Designing a nanobody against a bacterial glutaredoxin

The target is a glutaredoxin from Gammaproteobacteria, possibly a single domain of the full protein. The site runs along an exposed beta strand and onto neighbouring helices and loops, mixing hydrophobic surface with charged side chains.

Target sequence: MIELKFFHRQGCHLCDEMWDELSTVDGLDKIVLLKVDIDRDSDLKAEYGLRIPCLEGPNGISLSEHYLDHSRLLSYLRDV

Starting nanobody: QVQLVESGGGLVQAGGSLRLSCAASGSFSSYYERGWYRQAPGKERELVAAIFVTGNADYADSVKGRFTISRDNAKNTVYLQMNSLKPEDTAVYYCNFEPEYIYAGVPVKEEYWGKGTPVTVSS

Structure prediction before any mutation:
Amino acid sequence: MIELKFFHRQGCHLCDEMWDELSTVDGLDKIVLLKVDIDRDSDLKAEYGLRIPCLEGPNGISLSEHYLDHSRLLSYLRDV
Amino acid sequence: QVQLVESGGGLVQAGGSLRLSCAASGSFSSYYERGWYRQAPGKERELVAAIFVTGNADYADSVKGRFTISRDNAKNTVYLQMNSLKPEDTAVYYCNFEPEYIYAGVPVKEEYWGKGTPVTVSS
């Protein structure tokens, strides 16, 4: 099972929008999208504070920042 | 489908030390953020320590300098080293994590707790 990380912050409208879009993507039966609140850790705030919402693969590769990149995500899912 | 199993609790004299372990098993048993909580009789459960995905830790003020949280990712295990124990540390200690994720297109928010490991510190 493959885990992707979704970095977000409470009160972030773009984050809510990307999360809702991710809930509708077909073909994620082998994938877990883990929601990570960046405000729980100062290093996460420093790394992601200007990049949220951010979707990353298991090796830290960025799959989307600010807006969902559907083609990049689907290409990643095809190769896994 | 995560199971959390705490161990290492017991009876110890004030000033002593204990090391608690929380082993995680199941499909999500990678190095998620985990917390240690405790609940004394008649009190609300309180956070003791948390270890974040980065490895950084946060502690309750009452345990800073005495308790250390750590992890062994190869064993999916989180530890709580408790030194300079006081009678007010007497409680049942619980391991916790609360993943939020999407699986098979379904948003899921889950809350996992161990059964707890009792710690008694005698004066």
């Amino acid at each position: 099972m493959i885990e992707l990380k979704f970095f977000h912050r409470q009160g972030c409208h773009l984050c809510d929008e990307m999360w809702d879009e991710l809930s509708t993507v077909d073909g994620l039966d082998k994938i877990v999208l883990l929601k990570v609140d960046i405000d729980r850790d100062s290093d996460l705030k420093a790394e992601y504070g200007l990049r949220i919402p951010c979707l990353e693969g298991p090796n830290g590769i960025s799959l989307s920042e600010h807006y969902l990149d559907h083609s990049r995500l689907l290409s990643y899912l095809r190769d896994v | 489908q995560v199971q959390l199993v705490e161990s290492g609790g017991g009876l110890v004299q004030a000033g002593g030390s204990l090391r608690l372990s929380c082993a995680a098993s199941g499909s999500f048993s990678s190095y998620y953020e985990r917390g240690w909580y405790r609940q004394a009789p008649g009190k609300e459960r309180e956070l003791v320590a948390a270890i974040f995905v980065t490895g950084n830790a946060d502690y309750a003020d009452s345990v800073k300098g005495r308790f250390t949280i750590s992890r062994d990712n190869a064993k999916n295990t989180v530890y709580l080293q408790m030194n300079s124990l006081k009678p007010e540390d007497t409680a049942v200690y619980y391991c916790n994590f609360e993943p939020e994720y999407i699986y098979a297109g379904v948003p899921v928010k889950e809350e996992y707790w161990g059964k707890g490991t009792p710690v008694t510190v005698s004066s």

All the structures and binding outcomes here come from computation, and none from measurement. Residues are numbered sequentially along each chain, without an antibody numbering scheme. Edits are always in the binder, in its loops CDR1, CDR2 and CDR3. Each candidate is compared with the reference, the best design so far, which is initially the starting nanobody.

Q: What happens with S30K in CDR1 and F52V in CDR2?

A: Predicted binding is about the same, so neither is kept. Lys30 loses the hydrogen bond that Ser30 makes to target Glu3, while Val52, like phenylalanine, rests against target Arg40 and Asp41. Elsewhere, binder Ala104 gains contact with target Asp29 and Ile31, and binder Pro107 leaves target Ser23. Gains and losses may cancel.

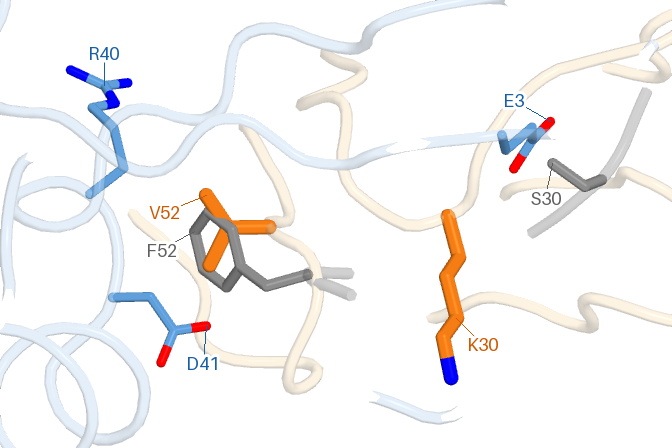
S30K and F52V near target Glu3, Arg40 and Asp41, with old side chains gray, new ones orange and target residues blue. Throughout, dashed lines are the polar contacts of just the one model drawn; only those that persist from model to model count as bonds in the text.

Q: What about E33F in CDR1 with I102L in CDR3?

A: The pair is expected to hurt. In the reference, binder Glu33 forms a salt bridge with target Arg40, and binder Ile102 nestles among target Trp19, Leu22, Ser23 and Leu33. The candidate cannot be placed reliably on the target. Either the lost charge or the shifted branching could be responsible.

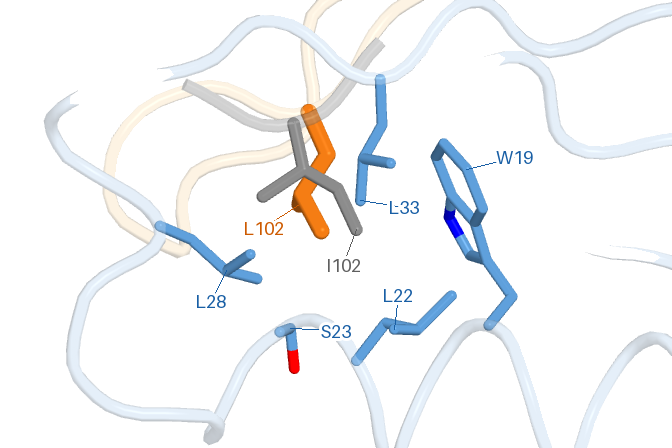
I102L with target Trp19, Leu22, Ser23, Leu28 and Leu33.

Q: How does I102F fare alone?

A: Predicted binding is weaker. Isoleucine combines its packing with a backbone hydrogen bond to target Leu33, whereas phenylalanine yields no dependable arrangement. Both are hydrophobic, which suggests that size and shape matter in this patch.

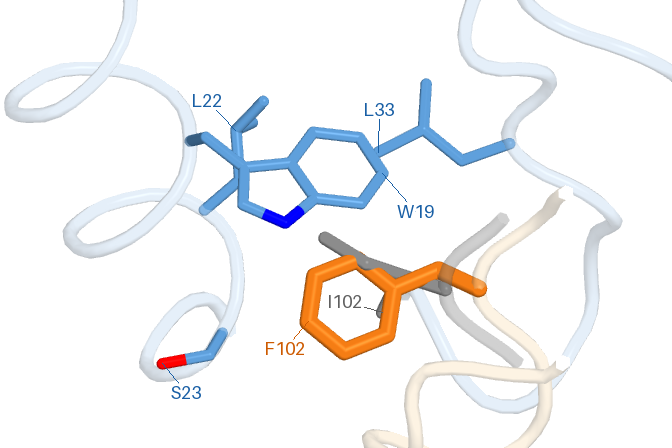
I102F with target Trp19, Leu22, Ser23 and Leu33.

Q: And I102G together with its CDR3 neighbour Y103F?

A: Predicted binding is much weaker, and the binder's position is uncertain. Glycine removes the Ile102 side chain and loosens the backbone, while Tyr103, which lies against target Met1 and Val32, loses only a hydroxyl. Glycine is the likelier cause, though the edits are not separated.

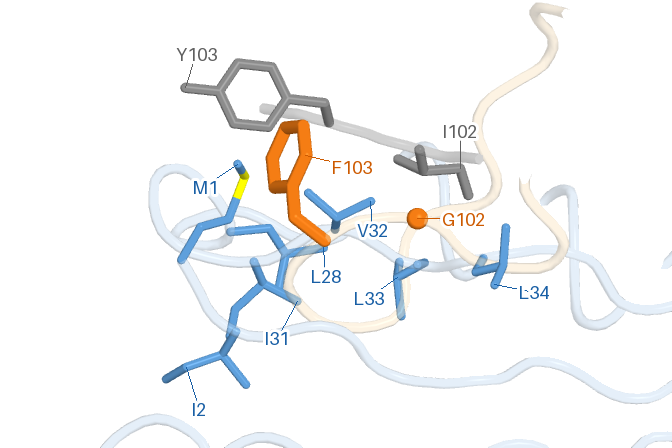
I102G and Y103F laid onto the earlier design's pose, with target residues including Met1, Val32 and Leu33.

Q: What does F52H do in CDR2?

A: It is expected to hurt. His52 still touches target Asp41 but loses phenylalanine's packing against Arg40, and binder Pro107 loses its contact with target Ser23. A more polar ring may be a poorer partner for the hydrocarbon stretch of arginine.

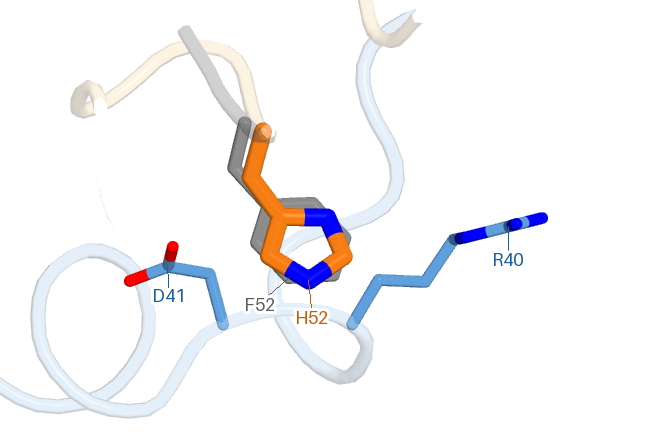
F52H with target Arg40 and Asp41.

Q: What follows from P99L in CDR3?

A: Weaker predicted binding. Pro99 has no lasting contact with the target, yet with leucine the complex cannot be modelled confidently. Contacts do not explain this; proline may help shape the loop that follows.

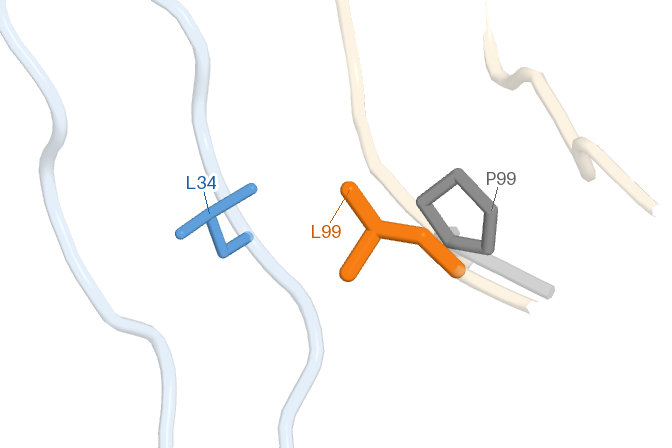
P99L with target Leu34.

Q: How about V53P in CDR2?

A: Predicted binding is much stronger, and this candidate becomes the reference. Val53 only grazes target Lys5, and Pro53 has no steady contact in this model. The gains appear in CDR1: Ser29 hydrogen-bonds to target Glu3 and touches Leu34, and binder Tyr31 meets target Phe7, although binder Pro107 loses its packing on target Ser23. Proline restricts the backbone, so it may seat the neighbouring loops more favorably.

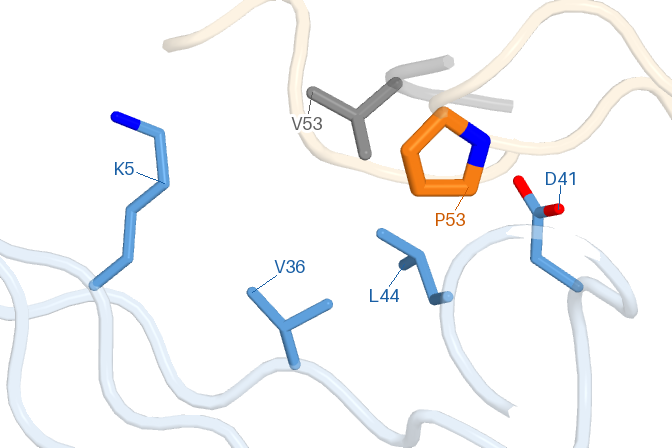
V53P with target Lys5, Val36, Asp41 and Leu44.

Q: What is the effect of N56V, further along CDR2?

A: It is expected to hurt badly. Asn56 hydrogen-bonds to target Asp41 and Asp43, which a valine side chain cannot do, and no trustworthy pose emerges. This acidic patch appears to need a hydrogen-bond donor.

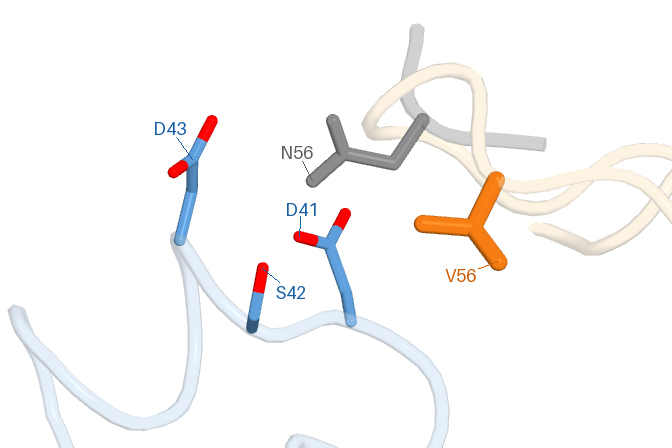
N56V with target Asp41, Ser42 and Asp43.

Q: What if F52Y adds a hydroxyl to the CDR2 ring?

A: Predicted binding is weaker. Tyr52 retains the packing against target Arg40 and Asp41 and adds a hydrogen bond to the Arg40 backbone, so the contacts alone do not explain the loss. Perhaps the bond fails to repay the cost of taking the hydroxyl out of water.

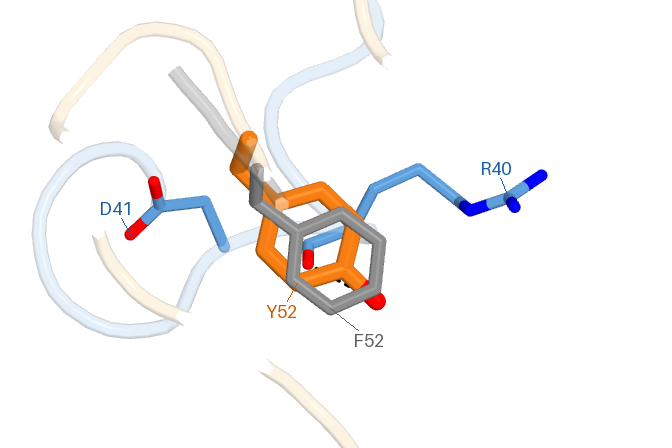
F52Y with target Arg40 and Asp41.

Q: Where do Y32V in CDR1 and P107K in CDR3 lead?

A: Together they are expected to help, and both enter the reference. Binder Val32 preserves tyrosine's contact with target Leu34. Where Pro107 merely brushes target Ser23, Lys107 lies along target Trp19 and Ser23 and forms a salt bridge with Asp20. Meanwhile binder Ser29 loses target Leu34, and binder Ala104 loses target Asp29 and Ile31. Lysine's long chain and charged tip plausibly outweigh these losses, but neither edit is tested alone.

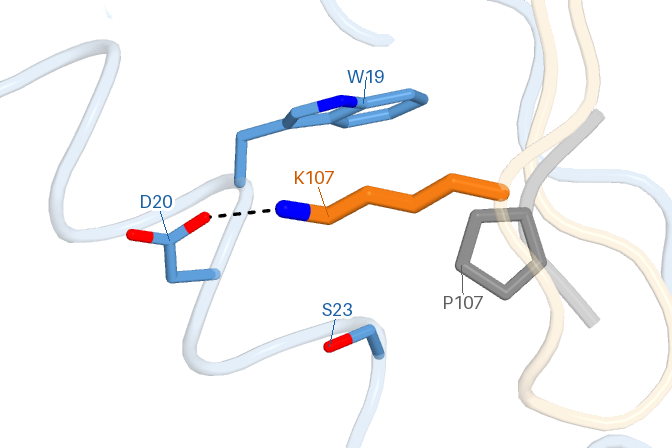
P107K with target Trp19, Asp20 and Ser23.

Q: What comes of F28I and E33D, both in CDR1?

A: Predicted binding is stronger, and both are carried forward. Neither Phe28 nor Ile28 holds a steady target contact here. Asp33 keeps the salt bridge to target Arg40, and binder Tyr103 loses its packing on target Val32. The contacts give no clear reason for the gain, though a shorter acid might form the bridge with less loss of freedom.

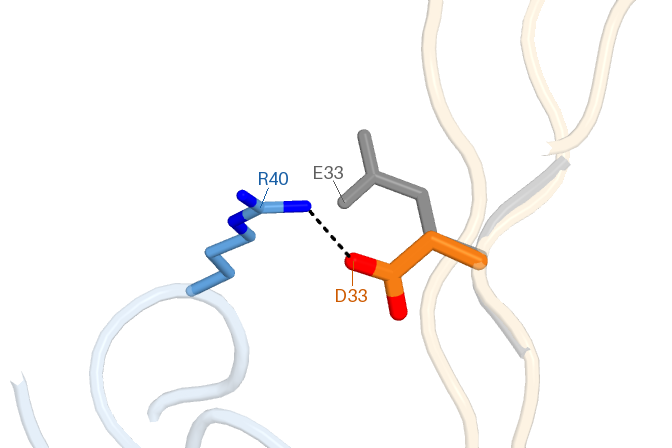
E33D with target Arg40.

Q: What comes of E100D and K107R, both in CDR3?

A: Predicted binding is far weaker. Asp100 keeps the packing and salt bridge with target Lys35 but loses Glu100's backbone hydrogen bond to it. Arg107 still touches target Trp19, but gives up Ser23 and Asp20 and sits near the like charge of Lys35. CDR1 contacts also rearrange, losing target Glu3 and Phe7, despite some new packing elsewhere. Preserving charge need not preserve geometry.

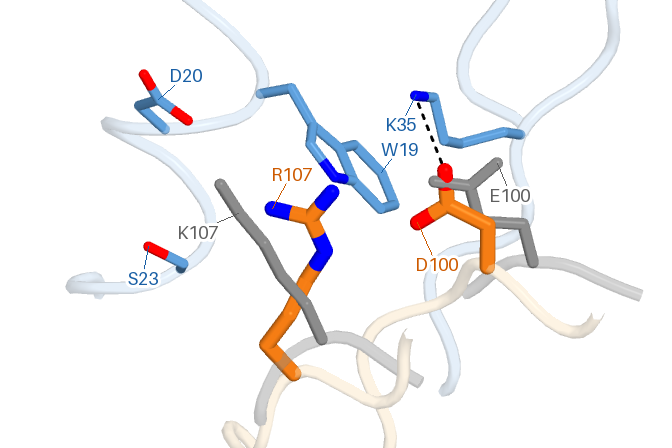
E100D and K107R with target Trp19, Asp20, Ser23 and Lys35.

Q: How does F52Q in CDR2 combine with A104I in CDR3?

A: The combination is expected to hurt greatly, and its placement is unresolved. Glutamine puts a polar group where Phe52 covers target Arg40 and Asp41, while isoleucine adds bulk where Ala104 skims target Leu28 and Ile31. Lost packing, crowding or both could be at work.

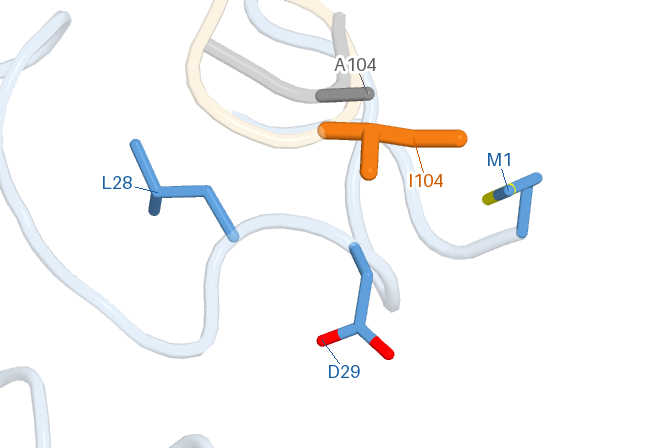
A104I with target Met1, Leu28 and Asp29.

Q: What about D33L in CDR1 with G55Y in CDR2?

A: Predicted binding is much weaker. Leu33 hardly reaches target Arg40 and cannot replace aspartate's salt bridge. Gly55 has a glancing contact with target Asp41, and Tyr55 finds no steady partner.

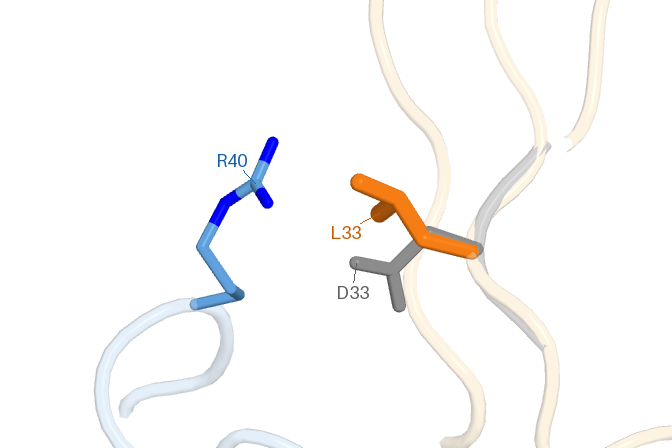
D33L with target Arg40.

Q: And G55Y by itself?

A: Predicted binding is essentially unchanged, and the reference stays. Tyrosine again makes no lasting contact, and glycine's light touch on target Asp41 seems dispensable. This points to D33L, and probably its lost salt bridge, as the main problem in the previous candidate.

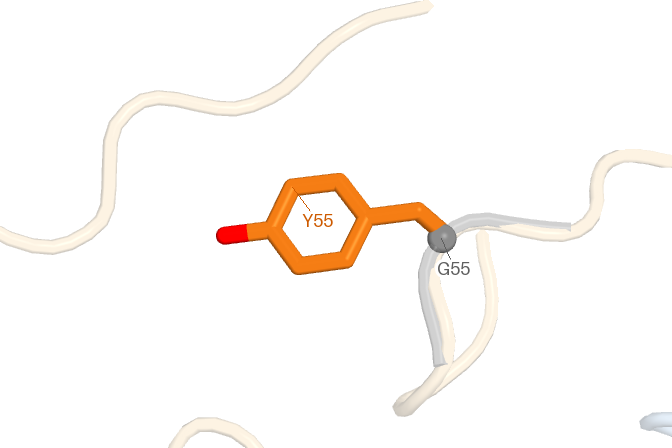
G55Y, with no target residue near enough to be drawn.

Q: What happens with N56I in CDR2 and Y101R in CDR3?

A: Far weaker binding is predicted, with no reliable picture of the complex. Isoleucine cannot supply Asn56's hydrogen bonds to target Asp41, Ser42 and Asp43, echoing N56V. Arginine brings a charge to where Tyr101 covers the target's hydrophobic Val32 and Leu34. Both edits may contribute.

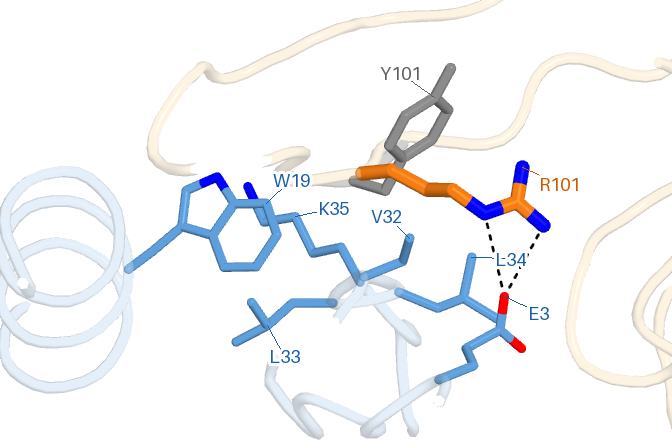
Y101R with target residues including Glu3, Val32, Leu34 and Lys35.

Q: How do S29T in CDR1 and Y103G in CDR3 fare?

A: They are expected to hurt substantially. Thr29 keeps serine's hydrogen bond to target Glu3 and adds packing on Leu34. Gly103 gives up tyrosine's contact with target Met1 and only brushes Ile31. The missing ring and a more flexible loop are the likelier explanation, though this pair cannot establish it.

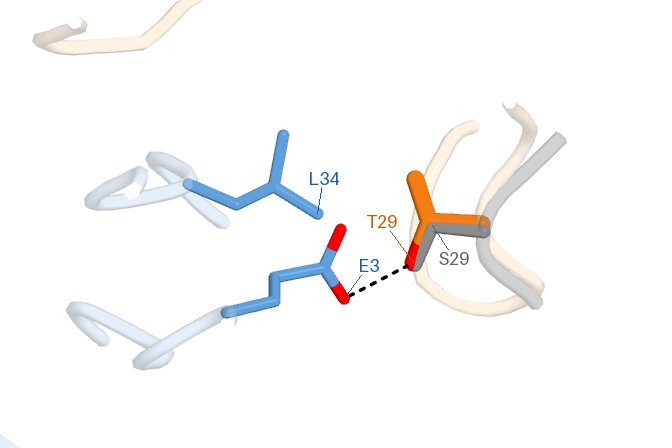
S29T with target Glu3 and Leu34.

The best design overall carries F28I, Y32V, E33D, V53P and P107K. Its predicted binding is much stronger than that of the starting nanobody, and its interface is modelled with confidence.

Final sequence: QVQLVESGGGLVQAGGSLRLSCAASGSISSYVDRGWYRQAPGKERELVAAIFPTGNADYADSVKGRFTISRDNAKNTVYLQMNSLKPEDTAVYYCNFEPEYIYAGVKVKEEYWGKGTPVTVSS

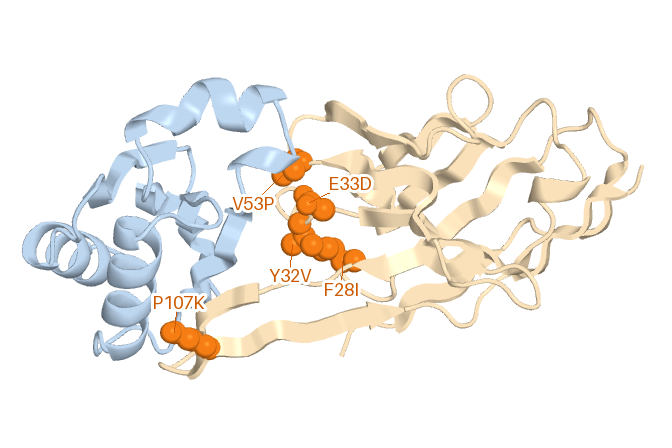
The whole final complex, with the target pale blue, the binder pale orange and side chains that differ from the start as orange spheres.

What, then, does this target want? The predictions favor a CDR3 that pairs its backbone with target Leu33 and Lys35. Along that loop, they favor glutamate at 100 for target Lys35, aromatic rings at 101 and 103 for hydrophobic surface, isoleucine at 102 beside target Trp19 and Leu22, and lysine at 107 reaching target Asp20.

In CDR1, they favor an acid at 33 facing target Arg40, supported by Ser29 bonding to target Glu3 and by binder Tyr31 and Val32 lying on the target's strands. In CDR2, they favor a nonpolar side chain at 52, proline at 53, which in the final model touches target Asp41 and Leu44, and the hydrogen bonds of Thr54 and Asn56 around target Asp41.

The predictions argue against polar replacements at binder position 52, hydrophobic ones at 33 or 56, reshaping Ile102, replacing Pro99 with leucine and putting glycine in the contacting stretch of CDR3. Even edits that conserve charge or add a hydrogen bond can weaken predicted binding, so each has to be judged in its own surroundings.